Q: How does an antibody grip a sheet where hydrophobic side chains lie among glutamates and arginines, when burying a charge without a partner is costly? The site is on the copper chaperone PCu(A)C from a Gammaproteobacteria bacterium.

Target: MKLLKYTVITLVFISDISLANLSLENSWVRAAPMNSTKMSAYGLLKNNTMSSFNLIRIEASGFKNTQIHQSQINKEIMSMKELKNFTIEANSEIELTPGGKHIMLQSPMKIFKIDDSVELLLFFESSYEEKVIRVNAPIKREAP

Starting Fv: VH: EVQLQESGTELVKPGASVKISCKASGYTSNIYDMHWVKQRPEQGLEWIGYIFLYTGTTKYNEKFKVKATLTADQSSSTAYMQLNSLTSEDSAVYFCKRRGWIRTPSRYWGQGTTLTVSS VL: DIELTQSPSSLSASLGGKVTITCKASQDENGFIGWYQHKPGKGPRLLIHYASVLQPGIPSRFRGSGSGRDYSFSISNLEGGDIATYYCLQRGTDWTFGGGTKLEIK

A: It needs to match both the shape and the charges. All structures and outcomes here are predictions, and none of these antibodies has been made or assayed. Numbering is sequential along each chain; antibody residues carry VH or VL, and the rest are the target's.

Q: What does VH Y54L + VL N30D do? VH Y54 hydrogen-bonds to E119 and touches L121, while VL N30 grazes N85.

A: The mutant ranks about level with the start, which remains the running best. Neither new residue holds a contact, but hydrogen bonds gained from VH Y50 to R57 and from VH T55 and VH T57 to E59 may compensate.

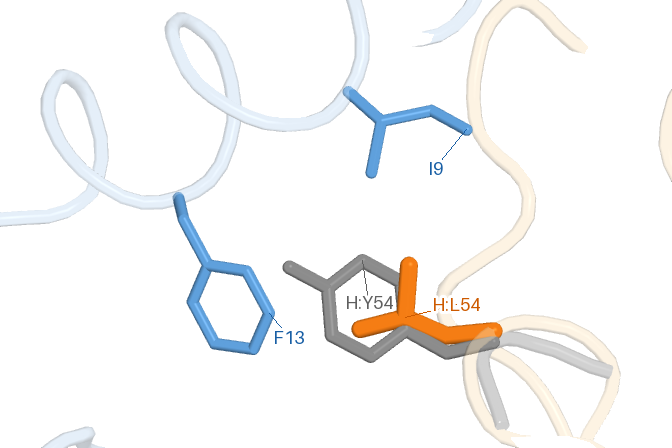
VH Y54L with target I9 and F13, the old binder overlaid on the new pose; old side chains are gray, new ones orange and target residues blue. Each close-up shows one of several predicted models, with close polar atoms joined by dashes; the text counts only contacts that most of the models share.

Q: And VH F52R + VL F32L? VH F52 lies against R57, E59, L121 and F123, and VL F32 against N54.

A: It scores far below the start. No reliable binding pose emerges. Arginine may suit neither the hydrophobic patch nor nearby R57, though either substitution could be responsible.

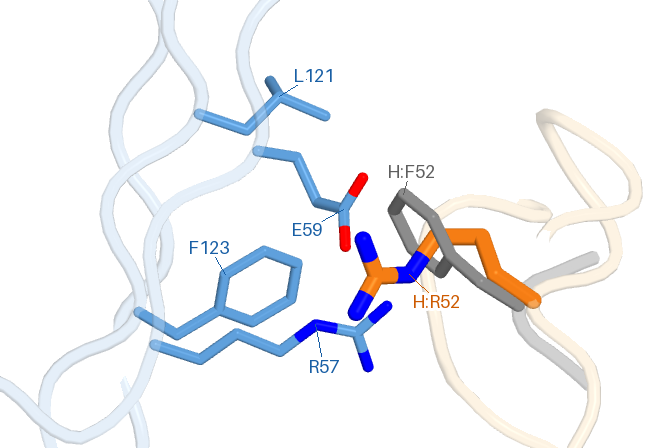
VH F52R placed on the earlier pose, with target R57, E59, L121 and F123.

Q: What about VH F52Y + VH I102T, changing that same ring and an isoleucine that skims E129 and E130?

A: This ranks worse. VH T102 forms a backbone hydrogen bond with E130, but the tyrosine keeps only E59 and F123, and VH Y54 loses its bond to E119. The added hydroxyl may shift the loop.

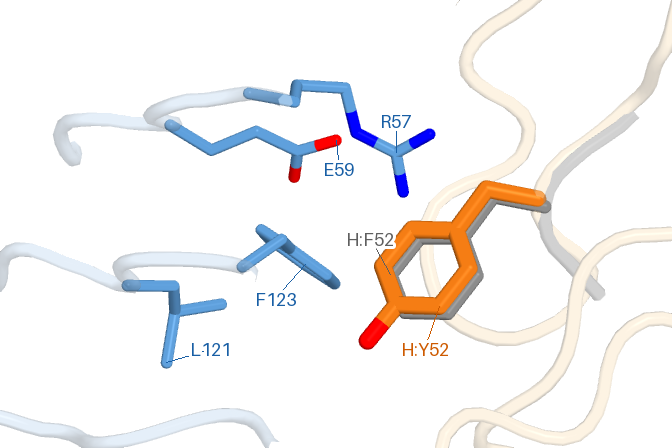
VH F52Y in the new pose, with target R57, E59, L121 and F123.

Q: Both rings replaced in VH Y50E + VH F52E touch R57. How do acids fare there?

A: The mutant ranks far worse, and has no dependable pose. Attraction to R57 probably cannot repay losing two aromatic surfaces and placing negative charge near E59.

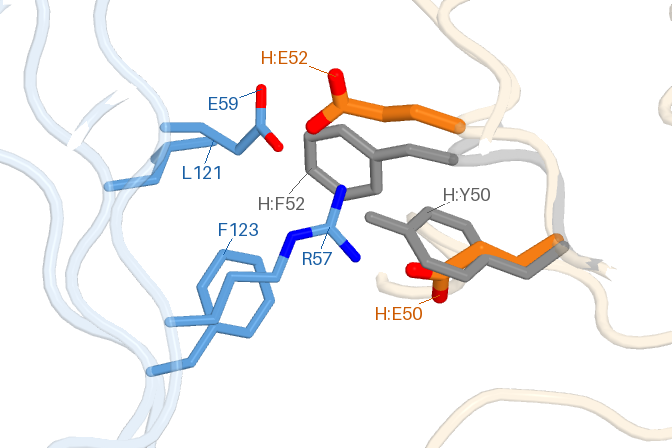
VH Y50E + VH F52E placed on the earlier pose, with target R57, E59, L121 and F123.

Q: VL F32R + VL D94E replaces the ring on N54 and an aspartate with no lasting contact. What happens?

A: It scores above the start and becomes the running best. VL R32 rests on I56 and forms a salt bridge with E125, while VH W101 gains contact with E130. VL E94 stays unengaged, so the arginine, complementing this acidic stretch, is the likelier contributor.

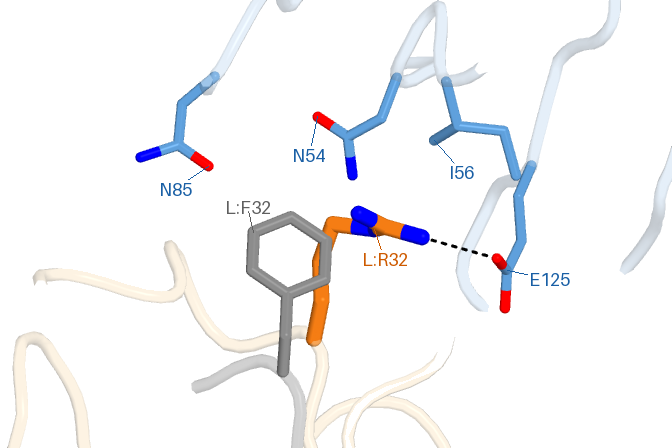
VL F32R with target N54, I56, N85 and E125.

Q: From there, what of VH T104L + VL R32Y? The threonine brushes Y128, and the arginine holds I56 and E125.

A: That ranks worse than the running best. The leucine finds no stable partner, and VL Y32 hydrogen-bonds to N54 and touches N85. These neutral contacts seem a poor exchange for the arginine's.

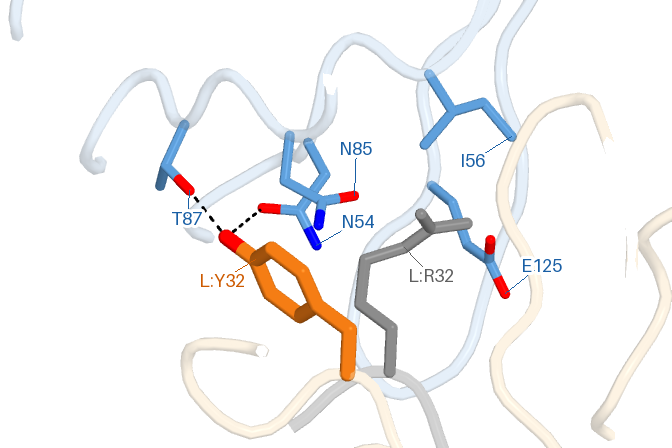
VL R32Y with target N54, I56, N85 and E125.

Q: And VH P105Q + VL R32V, changing that arginine and a proline in light contact with Y128, E129 and E130?

A: It falls far below the running best. The glutamine makes no lasting contact, and the valine scarcely reaches N54. VH W101 leaves I56 and F123, and VL R91 loses its salt bridge to E130, suggesting that one or both old residues support their neighbors.

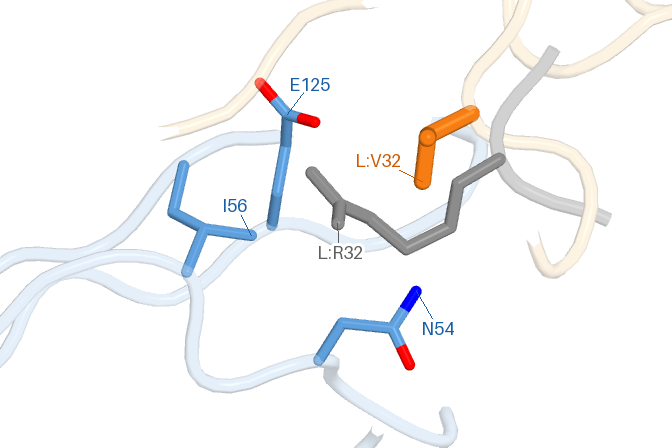
VL R32V with target N54, I56 and E125.

Q: How about VH I31L + VH F52W? The isoleucine just reaches V132 and R134, and the phenylalanine now covers E59, L121 and F123.

A: This mutant ranks far worse. With no trustworthy pose the cause is uncertain, but tryptophan may be too bulky for the phenylalanine's place.

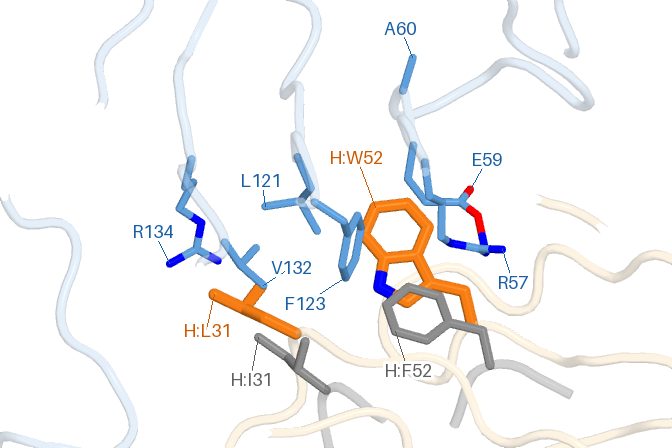
VH I31L + VH F52W with target E59, L121, F123, V132 and R134.

Q: In VH T55H + VH W101L, the threonine grazes E59, and the tryptophan spans I56, F123, E130 and V132. What results?

A: It scores below the running best. VH H55 meets S61, while VH L101 rests only on K131. Leucine probably cannot cover the hydrophobic surface that the broad indole does.

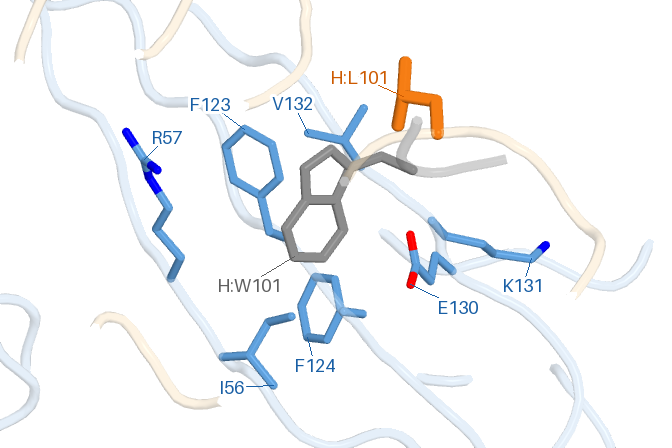
VH W101L with target I56, F123, E130, K131 and V132.

Q: What about VH P105E + VL D28N? The proline skims Y128 through E130, and the aspartate has a backbone hydrogen bond with N85.

A: The pair ranks worse. Neither new residue engages steadily, although VL V53 gains contact with S127. The lost bond could matter, as could adding an acid near E129 and E130.

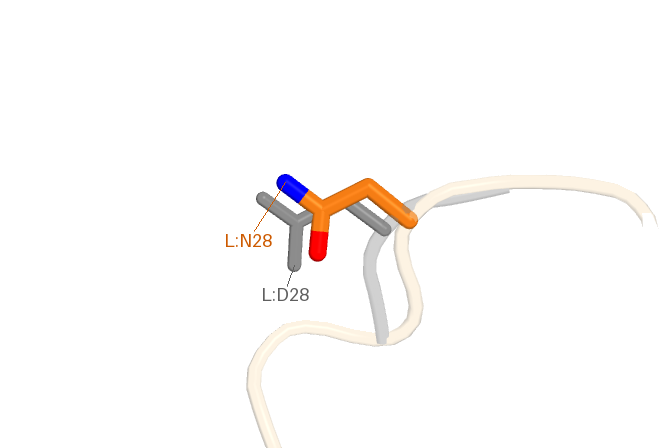
VL D28N in the new pose, with no target residue near enough to draw.

Q: And VH F52H + VH R99Y? The phenylalanine contacts E59, L121 and F123, and the arginine forms salt bridges with E125 and E130.

A: It scores far below the running best, and no convincing pose remains. Removing the charge pairing and putting a more polar ring on the hydrophobic patch are both plausible causes.

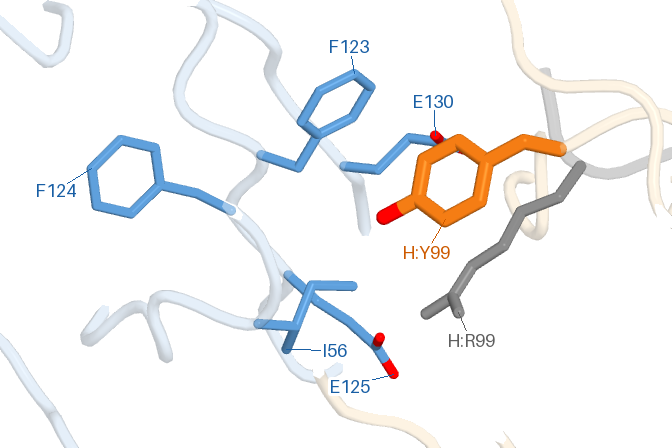
VH R99Y with target I56, F123, E125 and E130.

Q: VH T57S + VH G100A alters residues that lightly touch E59 and E130, respectively. How does it do?

A: It ranks better, and both substitutions carry forward. VH S57 hydrogen-bonds to E59, perhaps orienting more freely without the methyl. VH A100 has no persistent contact, but adjacent VH W101 gains a backbone hydrogen bond with V132, so alanine may steady the loop. Their shares cannot be separated.

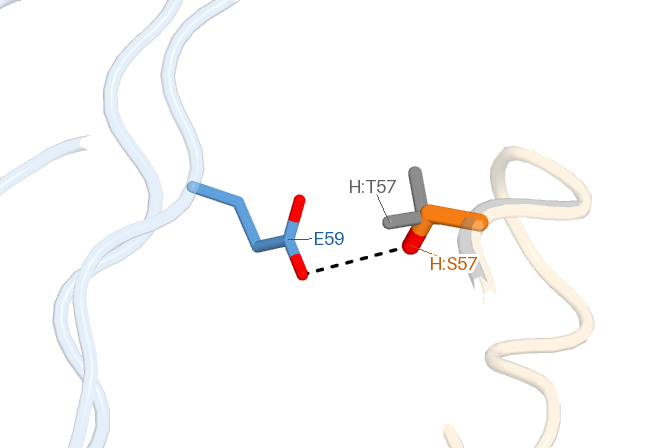
VH T57S with target E59.

Q: What does VH I31L + VL E29I do? VH I31 now rests on V132, and VL E29 has no regular partner.

A: Scoring above the running best, it takes its place. VH L31 reaches both V132 and R134, VH Y54 settles against R134, and VH T55 hydrogen-bonds to E59, although VH F52 leaves L121. Leucine's branching may fit better. VL I29 stays unengaged, but shedding an acid could also help against this acidic site. The result points to tryptophan as the problem in VH I31L + VH F52W.

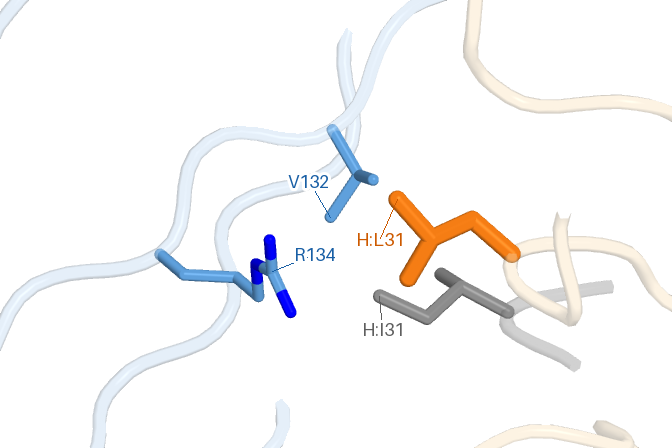
VH I31L with target V132 and R134.

Q: And VH L53M + VH I102P? The leucine makes no steady contact, while the isoleucine's backbone hydrogen-bonds to that of E130.

A: This ranks far worse. Neither replacement holds the target, and VH W101 loses I56 and its backbone bond with V132. Proline lacks an amide hydrogen and restricts the backbone, so it probably disrupts the loop's pairing with the target strand.

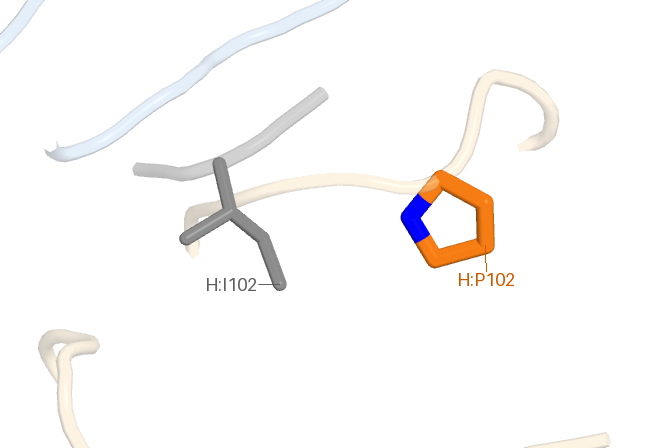
VH I102P in the new pose, with no target residue near enough to draw.

Q: Which design is best overall?

A: The one carrying VH I31L + VH T57S + VH G100A + VL E29I + VL F32R + VL D94E. It ranks far better than the start, with a confidently predicted interface.

Its sequence: VH: EVQLQESGTELVKPGASVKISCKASGYTSNLYDMHWVKQRPEQGLEWIGYIFLYTGSTKYNEKFKVKATLTADQSSSTAYMQLNSLTSEDSAVYFCKRRAWIRTPSRYWGQGTTLTVSS VL: DIELTQSPSSLSASLGGKVTITCKASQDINGRIGWYQHKPGKGPRLLIHYASVLQPGIPSRFRGSGSGRDYSFSISNLEGGDIATYYCLQRGTEWTFGGGTKLEIK

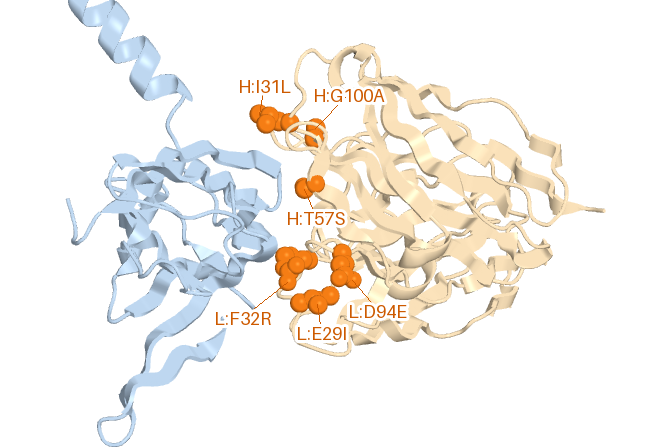
The final complex, with the target pale blue, the binder pale orange and side chains changed from the start as orange spheres.

Q: So what does this target want from a binder?

A: The predictions favor aromatic cover for the sheet: phenylalanine at VH 52 against F123, and tryptophan at VH 101 across I56, F123 and V132, with leucine at VH 31 beside V132 and R134. Around these, they favor partners for the charges: VH R99 and VL R91 for E125 and E130, VH D33 and VH Y50 for R57, and small hydroxyl side chains at VH 55 and VH 57 for E59. Arginine is also preferred at VL 32, though in the final model it lies against N54 and I56 without its earlier salt bridge.

Substitutions come in pairs here, so blame is inferred. Still, the predictions argue against replacing VH F52, even with another aromatic, shrinking VH W101, removing the interface arginines, adding acids near the target's glutamates, or putting proline where CDR-H3 pairs with the backbone of E130 and V132.